Mutating a nanobody against an integrase-like protein

The target was an integrase-like protein from Betaproteobacteria, possibly a single domain of it: MTSPQANASPLRQRMTDDMRMRQLAPKTQDTNLRIVREFARFLGRSPDTATVEDLRRYQLHLVDHGTSPVSLNHAITGLKFFFEDTLDRPDLMVRMHPVRVPRTLPVVLSPDEVRRLIEAAGNPKHQTALSVVRR

The starting binder was a nanobody of 113 residues: DVQLVESGGGLVQPGGSLRLSCAASESLVSLGKMAWYRQGPGEQRELVAVIKRSGETNYADSVKGRFTISRDNAKNMVYLLMSNLRPEDTAVYYCNRSGLDPWGQGTQVTVSS

Co-folded model of the target and the binder:
């Protein structure tokens, strides 16, 4: 198995140059490079050959392996920079959207969940104050 | 397979202007995002300006407001209009498709003090 970086070295330099031109922080640059390297490893070939389907598969892969919303959004941001800015292929990213990142408490309830909680409880104010904790 | 030929360099006084040209042997639409790089004496090559197929541009801070990149897809030409030139702009300028092989021979710009 060849290293994903062996085929991505010129692309890594292109992306680095683009990030420096945008004056991204060094830590952000390192994160974006790692994100593209991880995608290339998943893909098994140079990331400039990716398709919309490849990116859909990768997002599902991340979700299926328990990637947190924060980490998923970082991955989407890094991939957006690479495909939109470096490769000039914004068409590949039109279906990738950041997910909402919940703050420390509360959990966002669906309308049905809110209805059930109200119906099950006897005190309307305590009904709406029942714990909204994710997990 | 692609050939990139830079021209338009020369000797110019500080405050002067030059227009660099880059002829591509293949369709600029197929090549995608194009860029100008420069390399001064004893320095590493640095990115100066980029232009996407759409015409969207971006510039290094050191040249913002003084340089303008443009492209003519019909003629397969990329340009760099350099204004208010300074001695520190002295370098060999290269046209490239965002840092990928092949590189042309470049065109020398010298801004004499």
């Amino acid at each position: 198995m060849t290293s994903p970086q062996a085929n991505a070295s010129p692309l890594r330099q292109r992306m680095t140059d683009d990030m420096r031109m945008r004056q991204l922080a060094p830590k952000t640059q390192d994160t974006n490079l790692r994100i593209v390297r991880e995608f290339a490893r998943f893909l098994g070939r140079s990331p400039d050959t990716a398709t919309v389907e490849d990116l859909r598969r990768y997002q599902l892969h991340l979700v299926d392996h328990g990637t947190s919303p924060v980490s998923l959004n970082h991955a989407i941001t890094g991939l957006k920079f690479f495909f939109e800015d470096t490769l000039d292929r914004p068409d590949l990213m039109v279906r990738m959207h950041p997910v909402r990142v919940p703050r420390t408490l509360p959990v966002v309830l669906s309308p049905d969940e809110v209805r059930r909680l109200i119906e099950a409880a006897g005190n309307p104010k305590h009904q709406t104050a029942l714990s909204v904790v994710r997990r | 397979d692609v050939q990139l030929v830079e021209s338009g360099g020369g000797l110019v006084q500080p405050g002067g202007s030059l227009r660099l040209s880059c002829a591509a042997s293949e369709s600029l639409v197929s090549l995608g995002k194009m860029a100008w790089y420069r390399q001064g004496p004893g320095e590493q090559r640095e990115l100066v300006a980029v232009i996407k197929r759409s015409g969207e541009t971006n510039y290094a801070d050191s040249v913002k407001g003084r340089f303008t990149i443009s492209r003519d897809n019909a003629k397969n030409m990329v340009y760099l209009l350099m204004s208010n030139l300074r001695p520190e702009d002295t370098a060999v300028y290269y046209c490239n498709r965002s840092g990928l092989d092949p590189w042309g021979q470049g065109t020398q710009v010298t801004v004499s003090s």

Residues are numbered sequentially along each chain, not by an antibody scheme. Every structure and every effect on binding described here was computed, and none was measured.

The site combined helical residues of the target (Arg14, Asp17, Asp18, Met21, Arg22, Glu84, Asp85, Thr86, Pro90 and Asp91) with the loop residues Gln23, Asp88 and Arg89. At the start, the binder's CDR1 and CDR2 faced the acidic groups through Lys33, Lys52 and Arg53. Its Leu47, Val50 and Asn58 lay against target Met21, while its Glu56 paired with target Arg22 and its Asp61 hydrogen-bonded to target Gln23. In CDR3, Ser98 and Leu100 rested on target Arg14. Each round mutated the best design so far, called the incumbent, and was judged against it. All mutations were in the binder.

Round 1. Lys52→Phe in CDR2 was combined with Ser98→Gly and Leu100→Met in CDR3. The predicted effect was strongly positive, and the variant became the incumbent. Lys52 had hydrogen-bonded to the backbone of target Glu84, but it had also held a positive charge near target Arg22. Phenylalanine gave up the bond, removed that charge and still packed against target Asp85 and Asp88. Gly98 kept the backbone hydrogen bond to target Arg14 without serine's packing, and Met100 leaned on Arg14 as leucine had. Binder Arg53 lost its salt bridge to target Asp88. Relief of repulsion near Arg22 was a plausible source of the gain, though the three mutations were not tested separately.

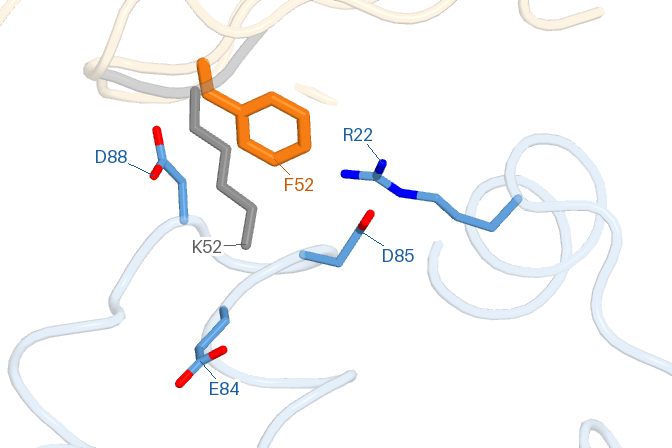
Lys52→Phe beside target Arg22, Glu84, Asp85 and Asp88, with the old side chain in gray, the new one in orange and target residues in blue. Only one of the repeated predictions is pictured each time, with dashes for its possible hydrogen bonds; only those that persist from model to model count as bonds in the text.

Round 2. Lys33→Ala in CDR1, Tyr59→Glu in CDR2 and Gly99→Ile in CDR3 had a large negative predicted effect, so the incumbent stayed. Lys33 had formed salt bridges with target Asp18 and Asp85 and a hydrogen bond to the Asp85 backbone. Alanine, short and uncharged, retained only the contacts with target Asp88. Position 59 still just grazed target Met21. Ile99 packed on target Arg14, but the pose shifted and binder Met100 lost its own contact there. Removing a positive charge from between acidic residues probably cost much, and the added bulk at 99 may have contributed.

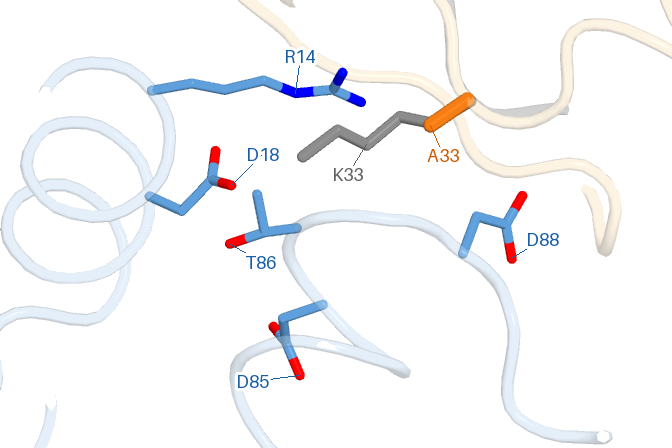
Lys33→Ala with target Arg14, Asp18, Asp85, Thr86 and Asp88.

Round 3. Arg53→Ile in CDR2 came with Gly98→His and Asp101→Ser in CDR3. The predicted effect was about neutral, and the mutations were not kept. Ile53 preserved the hydrogen bond from its own backbone to target Asp88 and packed on that residue, but lost arginine's bond to the Asp88 backbone. His98 added hydrogen bonds and packing with target Arg14 and Asp18, plus a bond to the backbone of target Thr86. Position 101 had no stable contact in either form. Gains at 98 may have offset a loss at 53, or neither may have mattered much.

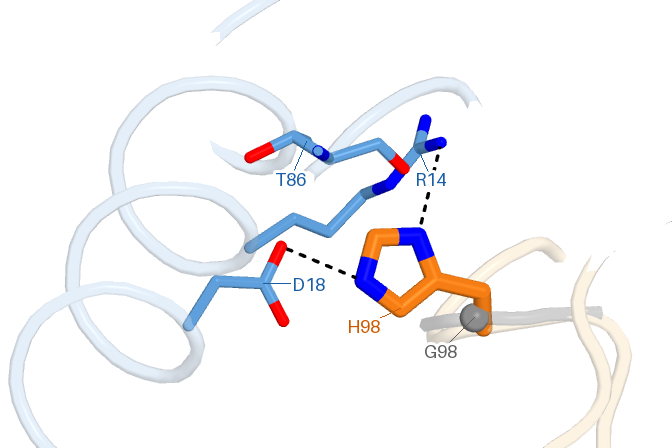
Gly98→His with target Arg14, Asp18 and Thr86.

Round 4. For Gly32→Tyr in CDR1 with Tyr59→Lys in CDR2, the predicted effect was positive, and this variant took over as incumbent. The mutated residues' own contacts did not explain it. Gly32 had brushed target Asp88, whereas Tyr32 made no lasting contact, and Lys59 stayed as marginal to target Met21 as tyrosine had been. The visible change was at binder Arg53, which now packed on target Asp88 and regained its salt bridge, while also coming close to the like charge of target Arg89. The mutations may have acted indirectly, by adjusting how the loops sat.

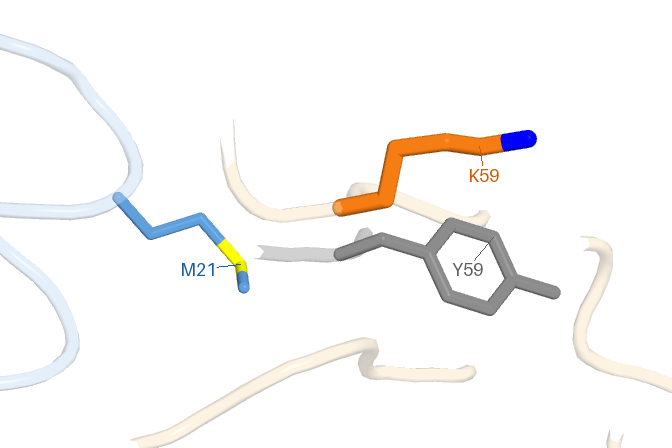
Tyr59→Lys near target Met21.

Round 5. Lys33→Phe, Lys59→Asn and Gly98→Arg together gave a strongly negative predicted effect and were discarded. The variant could not be placed reliably on the target, so only the old contacts offered clues. Phenylalanine could replace neither Lys33's salt bridges to target Asp18 and Asp85 nor its hydrogen bonds to the backbone of Asp85 and Thr86. Arg98 would also have brought a long, positive side chain to a position bonded to target Arg14. Position 59 had little direct contact to lose.

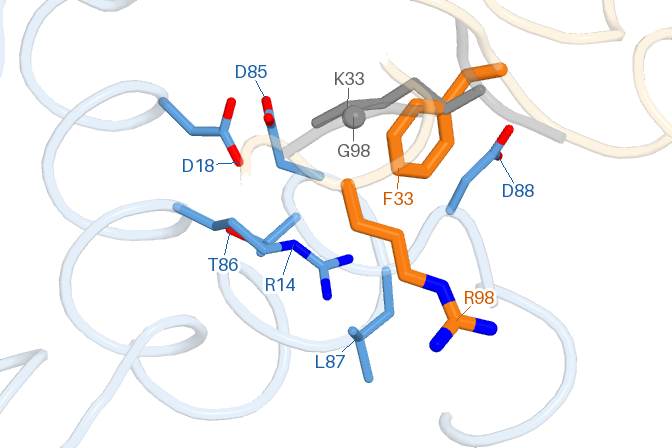
Lys33→Phe and Gly98→Arg laid onto the incumbent's pose, with target Arg14, Asp18, Asp85, Thr86 and Asp88.

Round 6. Phe52→Lys was joined by Gly98→Tyr and Met100→Arg. The predicted effect was negative by a wide margin, leaving the incumbent in place. Lys52 again sat near target Arg22. It formed a salt bridge with target Asp85, but binder Lys33 lost its own bridge to that residue. Arg100 exchanged methionine's packing on target Arg14 for a like-charge encounter. Tyr98 added packing and hydrogen bonds around target Arg14 and Asp18, and binder Arg53 was no longer close to target Arg89, yet neither change rescued the variant. Positive charges beside the target's arginines were the likely problem.

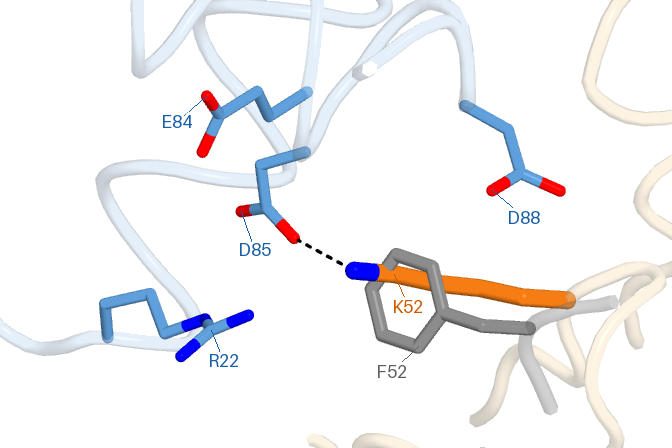
Phe52→Lys with target Arg22, Glu84, Asp85 and Asp88.

Round 7. Phe52→Tyr and Asn58→Leu in CDR2, with Met100→Leu in CDR3, produced a large negative predicted effect and were dropped. The new contacts looked harmless. Tyr52 kept the ring's packing and added a hydrogen bond to target Asp85, Leu58 touched target Arg22 as well as Met21, and Leu100 still lay on target Arg14. However, binder Val50 lost its packing on Met21. Leucine at 58 may have disturbed the fit there, but the contacts did not account for so large a setback.

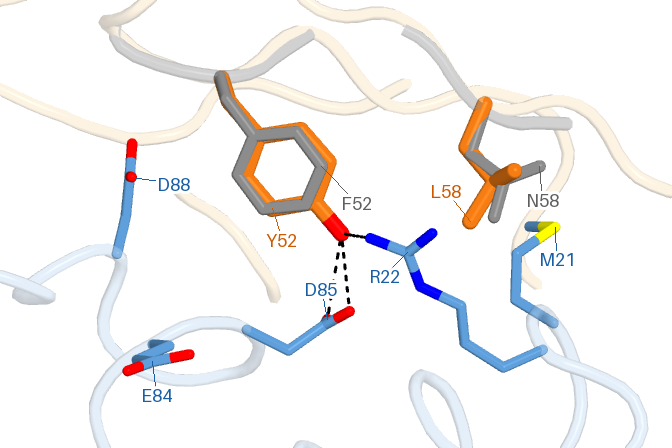
Phe52→Tyr and Asn58→Leu with target Met21, Arg22, Glu84, Asp85 and Asp88.

Round 8. With Phe52→Lys, Asn58→Leu and Gly98→Asn, the predicted effect was strongly negative, and the incumbent held. Lys52 recovered its original hydrogen bond to the backbone of target Glu84, along with its closeness to target Arg22. Leu58 again spanned target Met21 and Arg22, and Asn98 added a bond to the backbone of target Thr86. Binder Lys33 once more lost its salt bridge to target Asp85. The added hydrogen bonds apparently did not make up for the returning repulsion and the broken ion pair.

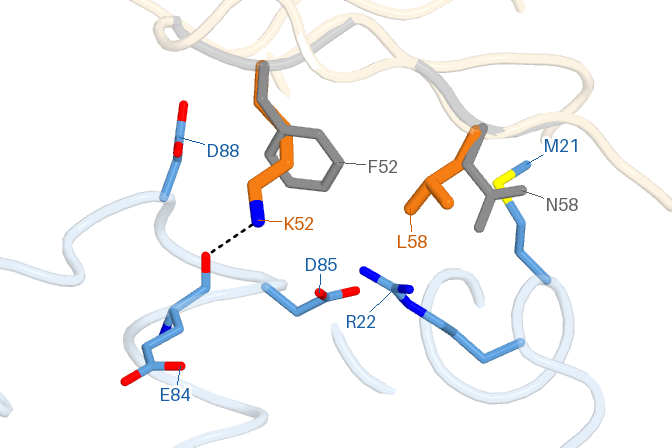
Phe52→Lys and Asn58→Leu with target Met21, Arg22, Glu84, Asp85 and Asp88.

Round 9. Lys33→Tyr and Phe52→Ile had a strongly negative predicted effect and were not adopted. No trustworthy pose emerged. Tyrosine can donate a hydrogen bond, but it lacks the charge with which Lys33 had engaged target Asp18 and Asp85. Isoleucine replaced the flat ring lying on target Asp85 and Asp88 with a smaller, branched group. Either mutation could have been responsible.

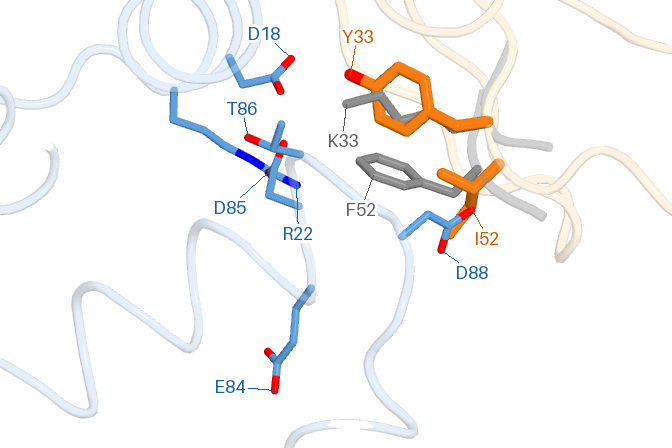
Lys33→Tyr and Phe52→Ile laid onto the incumbent's pose, with target Asp18, Arg22, Glu84, Asp85, Thr86 and Asp88.

Round 10. The mutations were Arg53→Pro, Gly98→Ser and Met100→Leu. Their predicted effect was heavily negative, and they were set aside. The binder's position on the target became uncertain. Arg53 had held target Asp88 through both its side chain and its backbone. Proline has no charge or backbone NH and restricts loop shape, so it could have broken even the backbone bond that isoleucine preserved in round 3. It was the likeliest cause, although the return to the starting residues at 98 and 100 may also have undone part of round 1's gain.

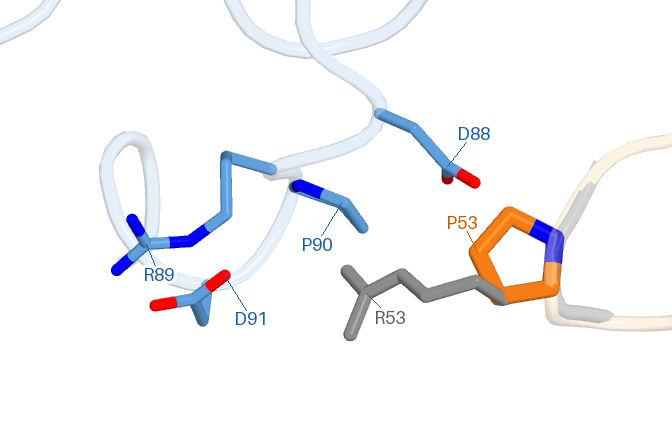
Arg53→Pro laid onto the incumbent's pose, with target Asp88, Arg89, Pro90 and Asp91.

Round 11. Val50→Ala and Phe52→Leu, both in CDR2, gave a large negative predicted effect, so the incumbent was retained. The modelled complex was too uncertain to show new contacts. Val50 had packed on target Met21, and Phe52 on target Asp85 and Asp88. Both replacements were nonpolar but smaller, which suggested that these positions needed to fill space as well as be hydrophobic.

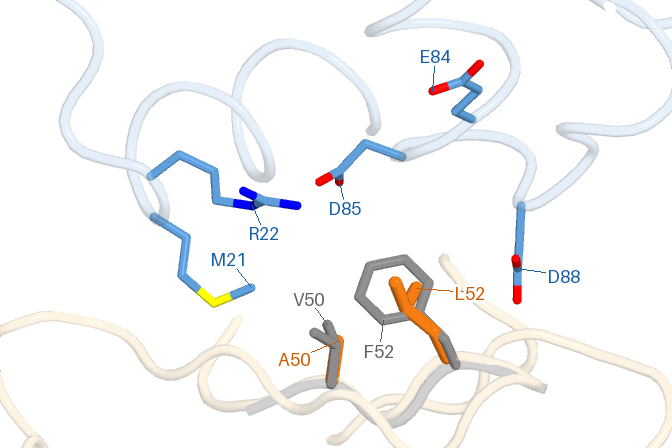
Phe52→Leu and Val50→Ala with target Met21, Arg22, Glu84, Asp85 and Asp88.

Round 12. For Asn58→Met, Lys59→Phe and Gly98→Asp, the predicted effect was negative, and the variant was rejected. Met58 extended its packing from target Met21 to Arg22, while Phe59 remained at the fringe of Met21. Asp98 formed a salt bridge with target Arg14 but also sat near the like charge of target Asp18, which probably reduced the benefit. Binder Lys33 lost its bridge to target Asp85, so the new ion pair came with the loss of an established one.

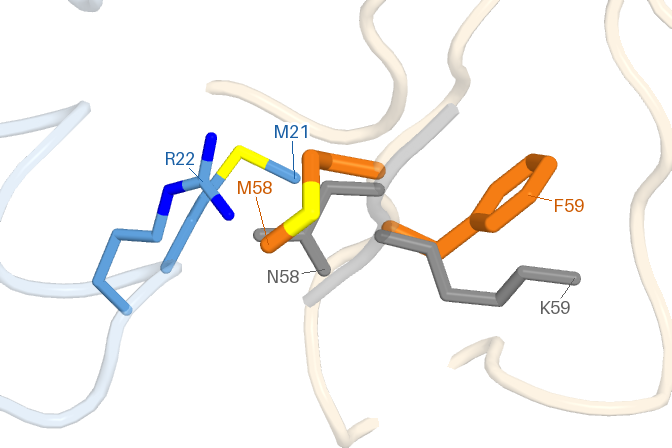
Asn58→Met and Lys59→Phe with target Met21 and Arg22.

Round 13. Val50→Leu with Asn58→Ile had a negative predicted effect and did not displace the incumbent. Although larger than valine, Leu50 no longer packed on target Met21 and only skimmed target Asp18. Ile58 contacted target Met21 and Arg22, and the salt bridge from binder Lys33 to target Asp85 was again lost. Every variant with a hydrophobic residue at 58 had reached Arg22 while losing a contact elsewhere, hinting that the extra packing disturbed its neighbors.

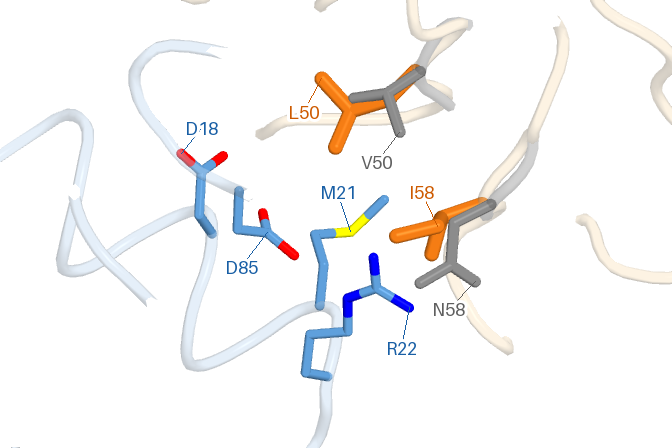
Asn58→Ile and Val50→Leu with target Asp18, Met21, Arg22 and Asp85.

Round 14. Phe52→Ile was paired with Arg53→Ser. The predicted effect was sharply negative, and neither mutation was carried forward. No dependable pose was found. These adjacent residues had both packed on target Asp88, and serine could supply neither arginine's reach nor its salt bridge. Since the loss of Arg53 had been tolerated in round 3, on an earlier incumbent, losing the ring or weakening both positions together seemed the better explanation.

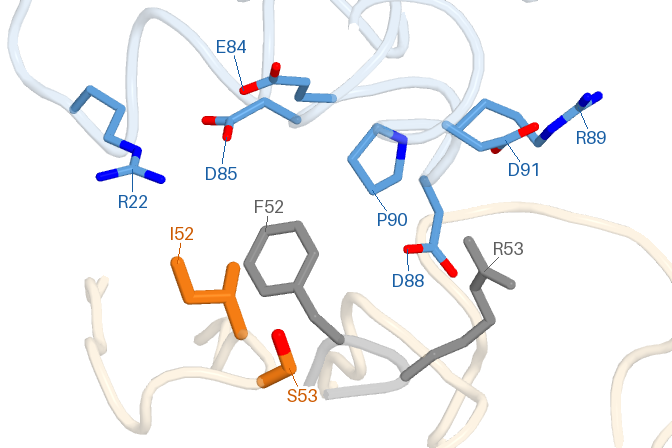
Phe52→Ile and Arg53→Ser with target Arg22, Glu84, Asp85, Asp88 and Arg89.

Round 15. Lys33→Leu, Phe52→Leu and Gly99→Tyr led to a strongly negative predicted effect, and the incumbent stood. The variant had no well-defined placement on the target. Leu33 offered a nonpolar side chain where lysine had paired with target Asp18 and Asp85, and Leu52 removed the ring from target Asp85 and Asp88. Tyr99 added bulk where glycine had only brushed target Arg14. Their separate costs could not be resolved.

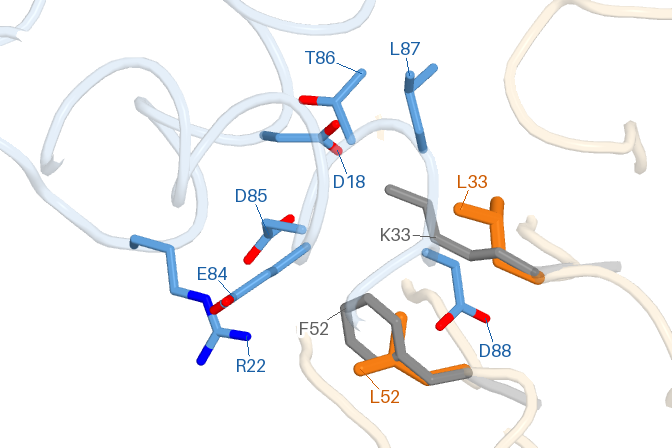
Lys33→Leu and Phe52→Leu laid onto the incumbent's pose, with target Asp18, Arg22, Glu84, Asp85, Thr86 and Asp88.

Round 16. The predicted effect of Lys33→Asp with Met100→Phe was large and negative, and the pair was discarded. The pose was again unreliable. Asp33 would have placed a negative charge among target Asp18, Asp85 and Asp88, presumably turning attraction into repulsion. Phe100 put a rigid ring where flexible methionine had rested on target Arg14, though the charge reversal was the more obvious suspect.

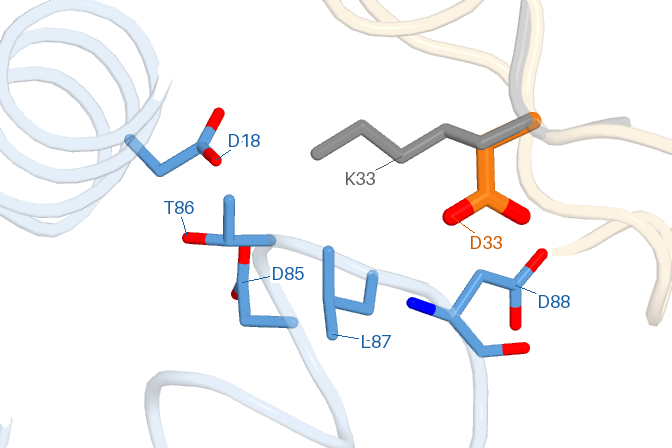
Lys33→Asp laid onto the incumbent's pose, with target Asp18, Asp85, Thr86 and Asp88.

The best design overall was the incumbent from round 4, carrying Gly32→Tyr, Lys52→Phe, Tyr59→Lys, Ser98→Gly and Leu100→Met. Its predicted binding was far better than that of the starting nanobody, and its interface was modelled with confidence.

Its sequence was: DVQLVESGGGLVQPGGSLRLSCAASESLVSLYKMAWYRQGPGEQRELVAVIFRSGETNKADSVKGRFTISRDNAKNMVYLLMSNLRPEDTAVYYCNRGGMDPWGQGTQVTVSS

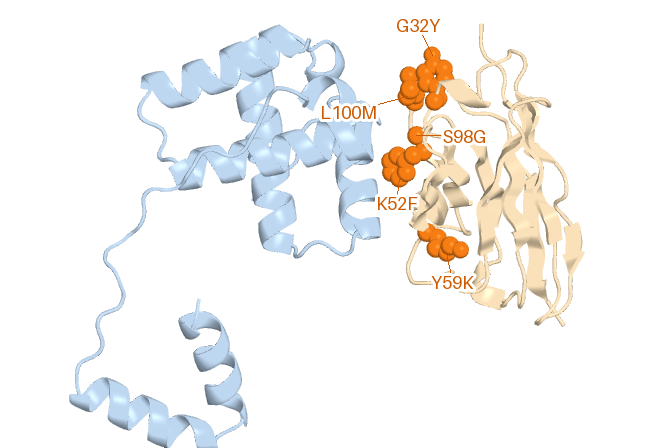
The whole final complex, with the target in pale blue, the binder in pale orange and the side chains that differ from the start as orange spheres.

The predictions favored a binder that met the target's acidic patch with lysine at 33, bridging Asp18 and Asp85, and phenylalanine at 52, covering Asp85 and Asp88 without putting a charge near Arg22. Every variant that replaced either Lys33 or Phe52 fared far worse, although each also carried other mutations. At 53 they favored a backbone able to bond to target Asp88, with arginine adding a salt bridge. Around target Met21, the preferred design kept Leu47, Val50 and Asn58, flanked by Glu56 on target Arg22 and Asp61 on target Gln23. At target Arg14, glycine at 98 and methionine at 100 sufficed, and extra contacts from 98 never came with a net gain. Tyr32 and Lys59 helped as a pair, apparently indirectly.

The predictions argued against removing or reversing the charge at 33, placing positive residues at 52 or 100 beside the target's arginines, putting proline at 53, resizing Val50, and adding hydrophobic bulk at 58 or 99. Above all, they disfavored new contacts that came at the expense of Lys33's salt bridges or the packing on target Met21.